Biochemist: What are the two sequences?

Structural biologist: The target is an ArsR/SmtB family transcription factor from Candidatus Mycobacterium methanotrophicum, possibly just one domain: MVFGALANPTRRDILDMLLGGERTVVALAERFDMARANVSEHLKVLRDCGLVAEDKHGRFRYYRVNLGPLQEISAWLTPHERYWRGRLTALGEVLDNISEQKETPS

The starting binder is an antibody Fv: VH: EVQLLESGPELVRLGASVKVSCKASGYTLTNSDMYWVKQSHGKSLEWIGYIDTDDDDTSYNQKFKGKATLTVDKSSSTAFMHLNSLTSEDSAVYYCARDPYEDEPEQDEFYWGQGTSVTVSS VL: DIVMTQAAPSVPVTPGESVSISCRSSKSLEPIFGLTYLYWFLQRPGQSPQLLIYRVSKRLSGVPDRFSGSGSGTAFTLRISKVEAEDVGVYYCMQETGDSATFGGGTKLDVK

Predicted starting complex, target first:
Amino acid sequence: MVFGALANPTRRDILDMLLGGERTVVALAERFDMARANVSEHLKVLRDCGLVAEDKHGRFRYYRVNLGPLQEISAWLTPHERYWRGRLTALGEVLDNISEQKETPS
Amino acid sequence: EVQLLESGPELVRLGASVKVSCKASGYTLTNSDMYWVKQSHGKSLEWIGYIDTDDDDTSYNQKFKGKATLTVDKSSSTAFMHLNSLTSEDSAVYYCARDPYEDEPEQDEFYWGQGTSVTVSS
Amino acid sequence: DIVMTQAAPSVPVTPGESVSISCRSSKSLEPIFGLTYLYWFLQRPGQSPQLLIYRVSKRLSGVPDRFSGSGSGTAFTLRISKVEAEDVGVYYCMQETGDSATFGGGTKLDVK
């Protein structure tokens, strides 16, 4: 449920920070001024869908982004981006044609 | 309330072994690591090692590798430290100490047991 | 290994005065996943150590605000303003890296 996980803006902000480097829950909680329990819940959602991984360095548990699922999302979106770009271009042409054919709104 | 109750004083012979226990209460044992620390009389504190109480992963100070072995019995919420081949240099007070995981909510506290005196006699 | 040094083994103090206890590391304590793990403990006579300060400057709940920690890199300080009689004991700094920890040698606060 990667898209459901990404629908929450807080989880997107957490991912953005983790793209800049690995962090513990405490470091994320301090950065976002959130209770650690709330951060842990967001991290669980991100981990369960494969967007982040938990690992250890001694007693420290830290989180990092899994690039594979993000690359798969990007690969899926790239064809759809060309589709959306094409539709936006076509819409622009329609709007230009309306302006040329109908100068005065009635 | 968090409490760490260590086993009582030990008088042991040179070359023998001893097992110190540390019973945890007032929290979920698997939500934190357990440190073990040695304090010889009149000296500073020395870290012996830690055990991750969830997956039993351990890390030891190089000085104590082969001397100390750390284990956990989750069913009794008790951590153990086993010291082998005791010498007079092993006579000390031994503490267990709780170090919560970074991601454990509401737990910013580092708690110490009351200490276990181990005296090695010749 | 990181050696933690508390140069003063004892500091005499008169109640009501302020004191600073120094702790130095043999290497810069670089942040680990964004945080620096430097602690201060108090061990009163006949007792186990107790936590005062964690992550350089964070005061544990219930610790009086006359205790404050500061520092970075290789130099760290515990400041005690308006020392009280109950503050007697040995103060230890400690650092950890997640898979190891080291303590300073301790500084005894010797109240007059």

Biochemist: And the site?

Structural biologist: It spans the target's Gly58–Arg59 loop, flanking strand residues such as Lys56 and Phe60, and a neighboring, largely helical surface carrying Val26, Glu30 and Arg36. Antibody residues are marked VH or VL and numbered sequentially along each chain; unmarked residues are the target's. None of these binders has been made or assayed, so every structure and outcome is computed.

Biochemist: The opening round changes VH Asp52 to Tyr in CDR-H2 and VH Tyr101 to Trp in CDR-H3. What happens?

Structural biologist: Predicted binding is weaker. VH Asp52 originally forms salt bridges with Lys56 and Arg61, while VH Tyr101 rests against Arg61. The variant cannot be placed reliably, and either the missing charge or the added bulk could be responsible.

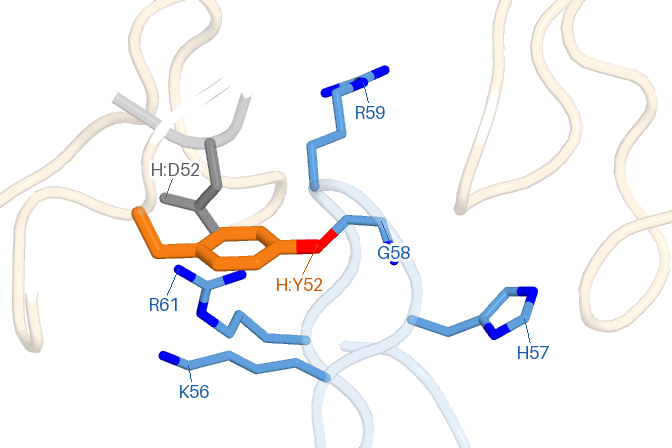
VH Asp52 to Tyr near Lys56 and Arg61, with the old side chain gray, the new one orange and target residues blue. In every panel, a dashed line is a polar contact in that particular model; the text counts only contacts that most of the models share.

Biochemist: What about VH Gln107 to Asp, in CDR-H3?

Structural biologist: The prediction is essentially unchanged, so the starting design remains the current lead. Both side chains only graze Arg36, probably too lightly for a negative charge to matter.

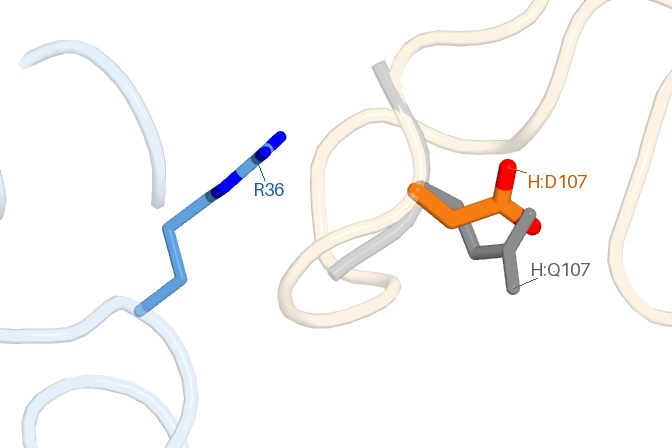
VH Gln107 to Asp, shown with Arg36.

Biochemist: And VL Phe33 to Leu with VL Tyr37 to Leu, both in CDR-L1?

Structural biologist: That is a large predicted loss. VL Phe33 lies against Glu22, Arg23, Thr24, His57, Phe60 and Tyr62, and VL Tyr37 also meets Phe60. No dependable complex emerges. Leucine keeps the hydrophobicity but lacks a broad, flat face, which may matter at either position.

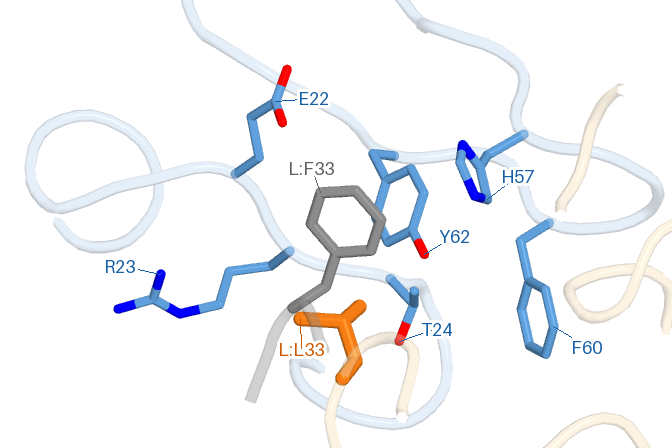
VL Phe33 to Leu amid Thr24, His57, Phe60 and Tyr62.

Biochemist: How does VH Asp33 to Glu, in CDR-H1, fare with VL Tyr37 to Phe?

Structural biologist: The calculation disfavors the pair. The original residues contact Arg59 and Phe60 respectively, and the variant's position is uncertain. One replacement adds a methylene and the other removes a hydroxyl, so the fit seems exacting in at least one place.

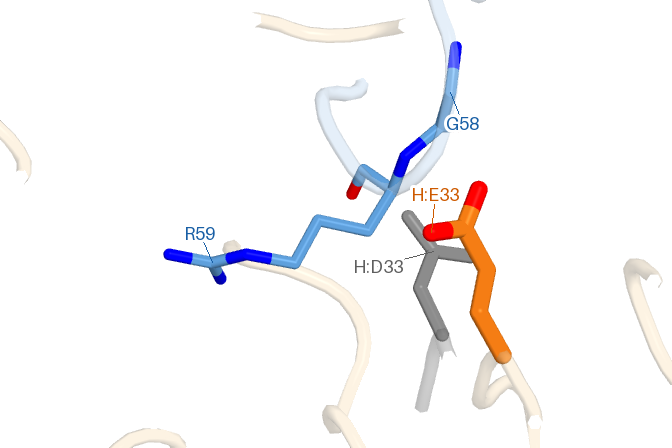
VH Asp33 to Glu beside Gly58 and Arg59.

Biochemist: Next, VL Arg55 to Lys in CDR-L2 and VL Glu96 to Gln in CDR-L3?

Structural biologist: Predicted binding is much weaker. VL Arg55 pairs with Glu30, while VL Glu96 pairs with Arg59 and touches Phe60. No trustworthy arrangement is found afterward. Lysine keeps its charge and glutamine does not, which makes VL Gln96 the likelier cause, though neither is examined alone.

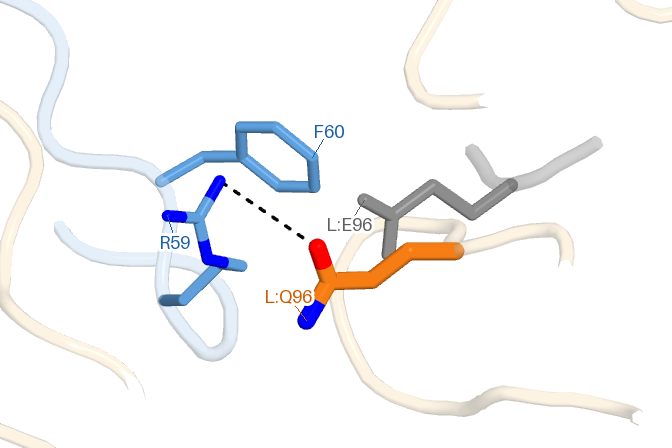
VL Glu96 to Gln with Arg59 and Phe60.

Biochemist: What comes of VH Glu102 to Asn, in CDR-H3, together with VH Gln107 to Asp?

Structural biologist: A predicted gain, and both enter the current lead. VH Glu102 sits against Thr24 and Val26, whereas VH Asn102 lightly touches Arg59. VH Asp107 still skims Arg36, and VH Tyr101 leaves Arg61. Since VH Asp107 alone makes no difference, the asparagine probably drives the gain, perhaps by withdrawing a carboxylate from a poorly matched, partly nonpolar surface.

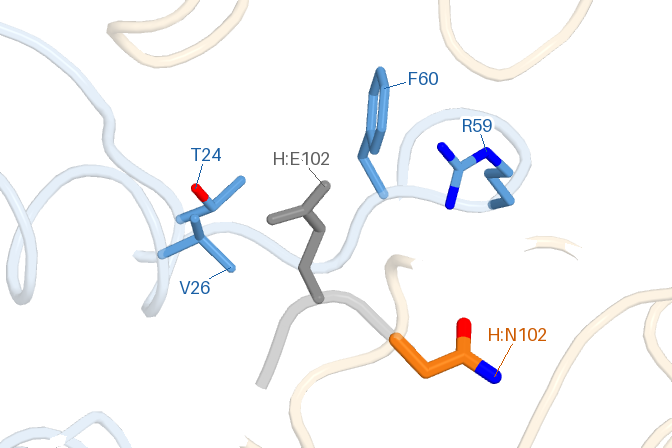
VH Glu102 to Asn among Thr24, Val26 and Arg59.

Biochemist: And VL Leu35 to Glu, in CDR-L1?

Structural biologist: It is strongly disfavored by the calculation. The leucine covers Val26 and Ala27, and the variant has no convincing binding mode. A carboxylate would give up water without finding a partner on those nonpolar side chains.

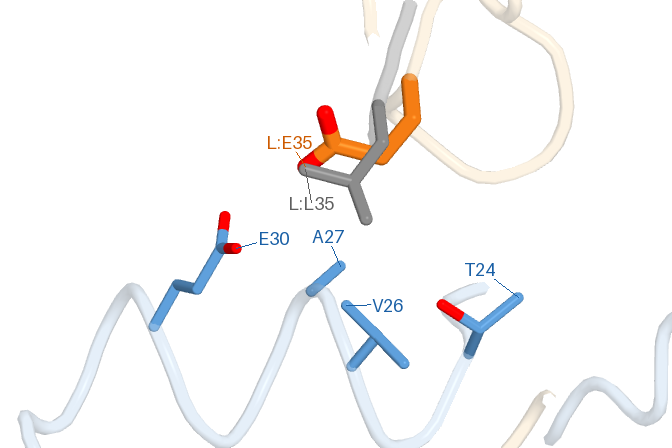
VL Leu35 to Glu near Val26, Ala27 and Glu30.

Biochemist: What about VH Glu104 to Gln, in CDR-H3, with VL Arg55 to Ile?

Structural biologist: The result is a predicted loss. VH Glu104 brushes Arg36, and the glutamine makes no lasting contact. VL Ile55 lies against Val26 and Glu30, removing an unfavorable approach to Arg36 but also the salt bridge to Glu30. That bridge may outweigh the contacts gained elsewhere: VH Asp52 with Arg61, VH Pro105 with Ala37, and VL Tyr37 with Thr24. The pairing leaves this uncertain.

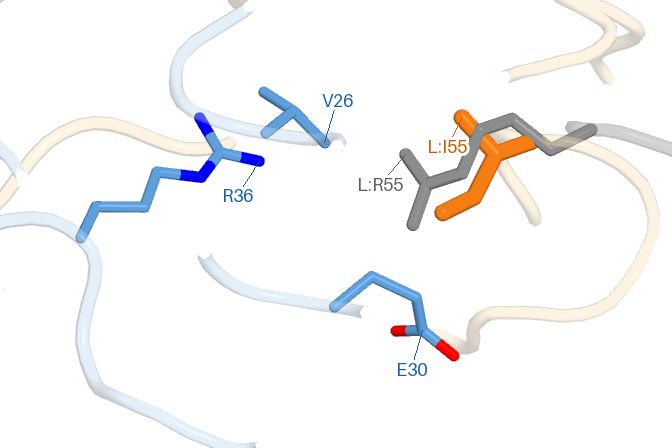
VL Arg55 to Ile with Val26, Glu30 and Arg36.

Biochemist: Does VH Tyr50 to Phe, in CDR-H2, change anything?

Structural biologist: Predicted binding holds level, and the current lead keeps tyrosine. Either ring lies on Gly58, whose lack of a side chain allows a close approach. The hydroxyl appears dispensable.

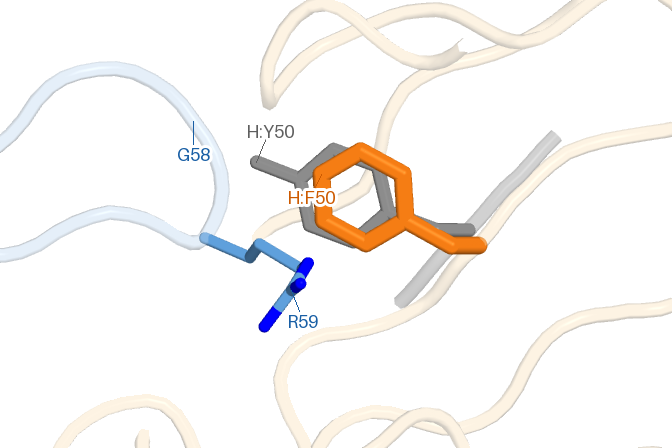
VH Tyr50 to Phe beside Gly58 and Arg59.

Biochemist: Back in CDR-H3, VH Asp103 to Tyr and VH Asp108 to Asn?

Structural biologist: Together they bring a large predicted loss. VH Asp103 contacts Val25, and VH Asp108 forms a salt bridge with Arg36. The variant's docking is unreliable. Neutralizing that bridge is a plausible cause, as is crowding by the tyrosine.

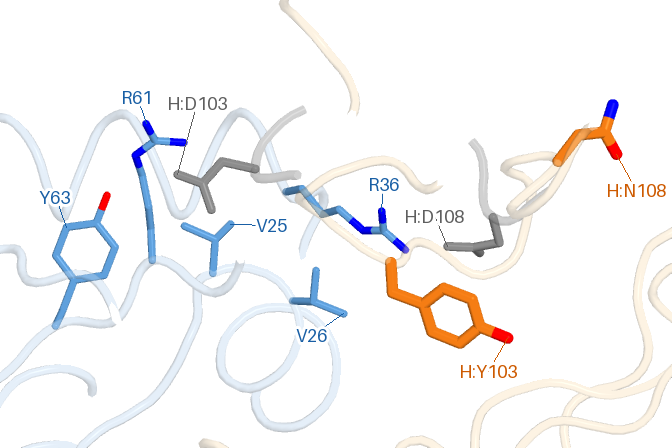
VH Asp103 to Tyr and VH Asp108 to Asn, overlaid on the earlier design's pose, with Val25, Arg36 and Arg61.

Biochemist: How about VL Leu35 to His?

Structural biologist: Predicted binding falls sharply, with no credible complex to inspect. Histidine is polar and rigid, so, like glutamate, it probably substitutes poorly for leucine against Val26 and Ala27.

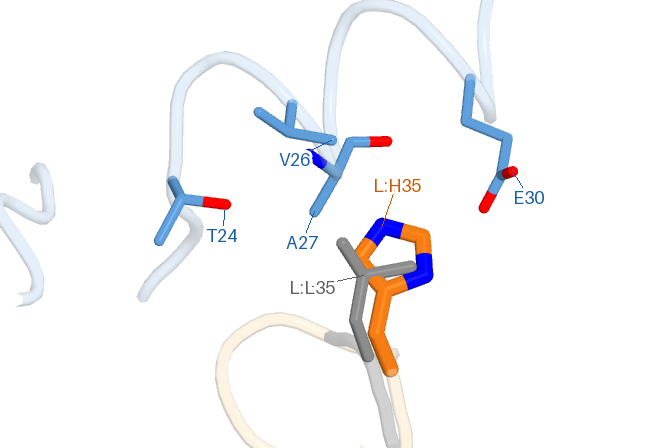
VL Leu35 to His, overlaid on the earlier design's pose, near Val26 and Ala27.

Biochemist: And VL Phe33 to Tyr, with VL Thr97 to Tyr in CDR-L3?

Structural biologist: The calculation heavily disfavors them. In the current lead, VL Phe33 adds a backbone hydrogen bond with Thr24 to its extensive packing, and the backbone of VL Thr97 bonds to His57. The variant cannot be positioned with confidence. There may be no room for the extra hydroxyl, the new ring, or both.

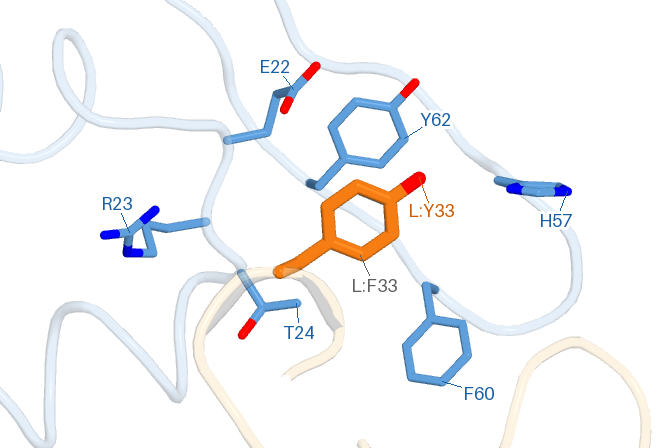
VL Phe33 to Tyr surrounded by Thr24, His57, Phe60 and Tyr62.

Biochemist: What follows from VH Pro105 to Lys in CDR-H3 and VL Gly98 to Leu in CDR-L3?

Structural biologist: No appreciable predicted change, and neither is kept. VH Pro105 hardly reaches Arg36, while the lysine's backbone hydrogen-bonds to it. VL Leu98 trades glycine's backbone bond with Arg59 for packing on His57 and Phe60, and both VL Phe33 and VL Thr97 lose His57. The exchanges seem to cancel.

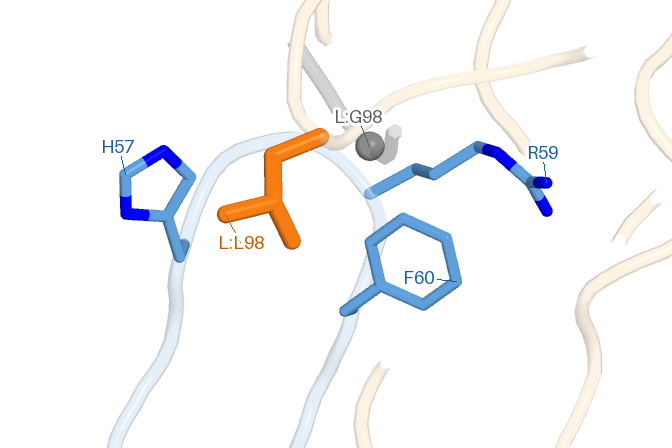
VL Gly98 to Leu with His57, Arg59 and Phe60.

Biochemist: And VH Asp99 to Thr, in CDR-H3?

Structural biologist: Predicted binding is stronger, and the threonine joins the current lead. Aspartate both packs against Arg59 and forms a salt bridge with it; threonine keeps only the packing. The contacts alone do not explain the gain. With VL Glu96 already pairing with Arg59, a compact, branched side chain may fit better than another charge that is costly to bury.

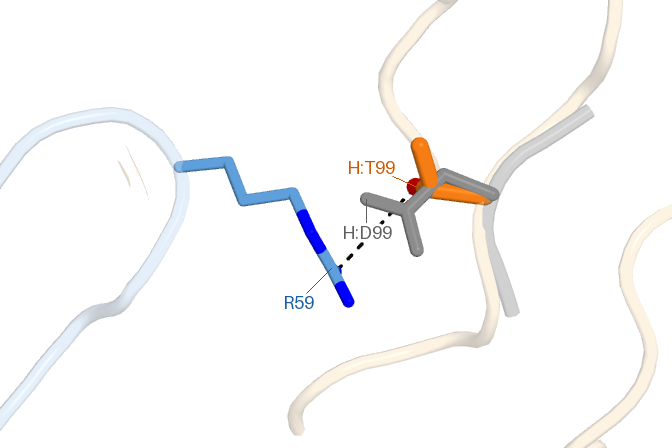
VH Asp99 to Thr next to Arg59.

Biochemist: What about VH Thr99 to Asn with VH Asp107 to Gln?

Structural biologist: They produce a large predicted loss. VH Asn99 adds a hydrogen bond to its packing on Arg59, VH Gln107 settles against Arg36, VH Asp33 gains a salt bridge to Arg59, and VH Tyr101 returns to Arg61. However, VH Asn102 gives up its hydrogen bonds to Arg59 for one to the Arg61 backbone, and VH Tyr50 leaves Gly58. Given the earlier indifference at VH position 107, I suspect VH Asn99 disturbs this network, though it is not isolated. Being uncharged is apparently not enough.

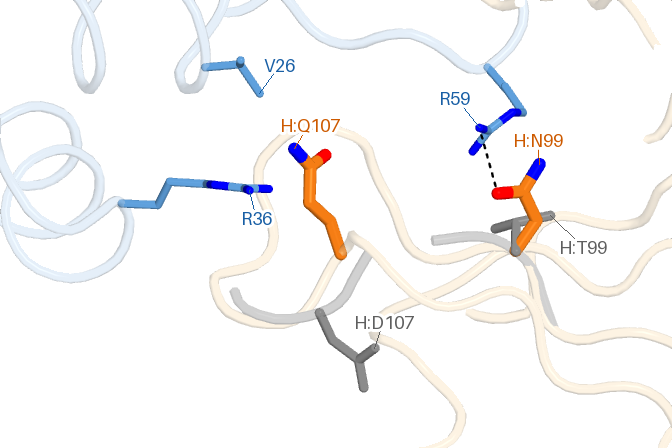
VH Thr99 to Asn and VH Asp107 to Gln, with the old binder overlaid on the new pose, near Arg36 and Arg59.

Biochemist: How does VH Glu106 to Trp, in CDR-H3, do?

Structural biologist: It is disfavored by the calculation. The glutamate lies against Arg36 and hydrogen-bonds to its backbone. Tryptophan touches Val25 and Arg36 but loses that bond. VH Asp103 shifts from Val25 to Arg61, close to the like-charged Glu54, and VH Tyr35 loses its hydrogen bond to Arg59. The bulk seems to unsettle other contacts.

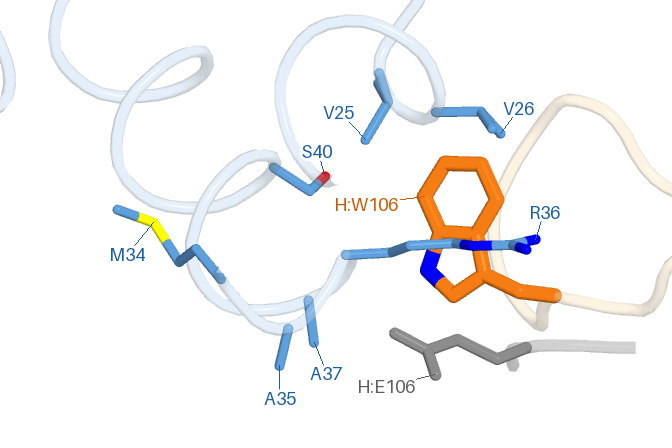
VH Glu106 to Trp near Val25, Arg36 and Ala37.

Biochemist: And VL Leu35 to Phe with VL Glu96 to Trp?

Structural biologist: Predicted binding is far weaker, and no reliable pose results. The replacements enlarge the side chain facing Val26 and Ala27 and remove the acid paired with Arg59. Either could be responsible.

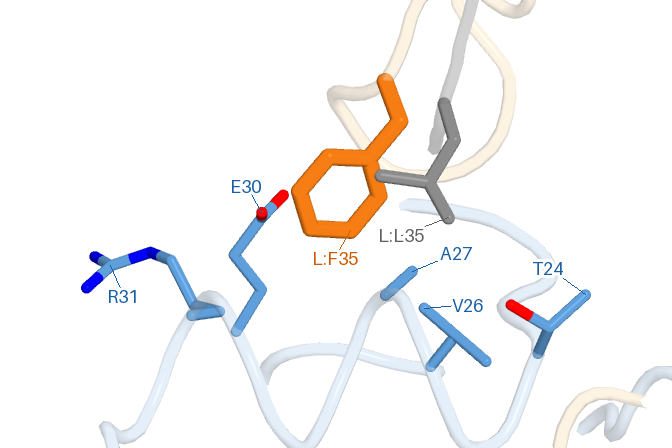
VL Leu35 to Phe, overlaid on the earlier design's pose, near Val26, Ala27 and Glu30.

Biochemist: Which design comes out best overall?

Structural biologist: The one carrying VH Asp99 to Thr, VH Glu102 to Asn and VH Gln107 to Asp. Its predicted binding is much stronger than the starting design's, with moderate confidence in the interface: VH: EVQLLESGPELVRLGASVKVSCKASGYTLTNSDMYWVKQSHGKSLEWIGYIDTDDDDTSYNQKFKGKATLTVDKSSSTAFMHLNSLTSEDSAVYYCARTPYNDEPEDDEFYWGQGTSVTVSS VL: DIVMTQAAPSVPVTPGESVSISCRSSKSLEPIFGLTYLYWFLQRPGQSPQLLIYRVSKRLSGVPDRFSGSGSGTAFTLRISKVEAEDVGVYYCMQETGDSATFGGGTKLDVK

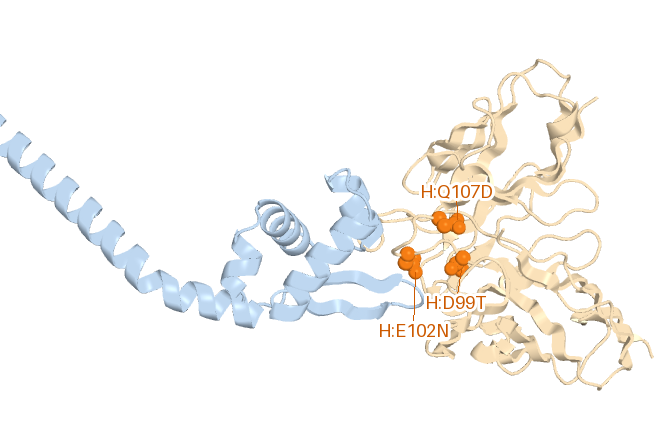
The whole final complex, with the target pale blue, the binder pale orange and side chains that differ from the start as orange spheres.

Biochemist: So what does this target want from a binder?

Structural biologist: The predictions favor a closely fitted surround for Arg59: an acid at VL Glu96, compact packing from VH Thr99, and hydrogen bonds from VH Asn102 and VH Tyr35. They favor leucine at VL position 35 against Val26 and Ala27, and aromatic faces at VL Phe33 and VL Tyr37 against Phe60, with another at VH position 50 over Gly58.

Around these, the preferred design matches charges: VH Asp52, VH Asp55 and VH Asp57 meet Lys56, VH Asp108 meets Arg36, and VL Arg55 and VL Lys58 meet Glu30. Much of that evidence comes from paired replacements or modelled contacts alone.

The calculations argue against polar side chains at VL position 35, tryptophan at VH position 106, and probably asparagine at VH position 99. They also discourage stripping those charges, although VH Thr99 shows that a salt bridge is not always worth keeping.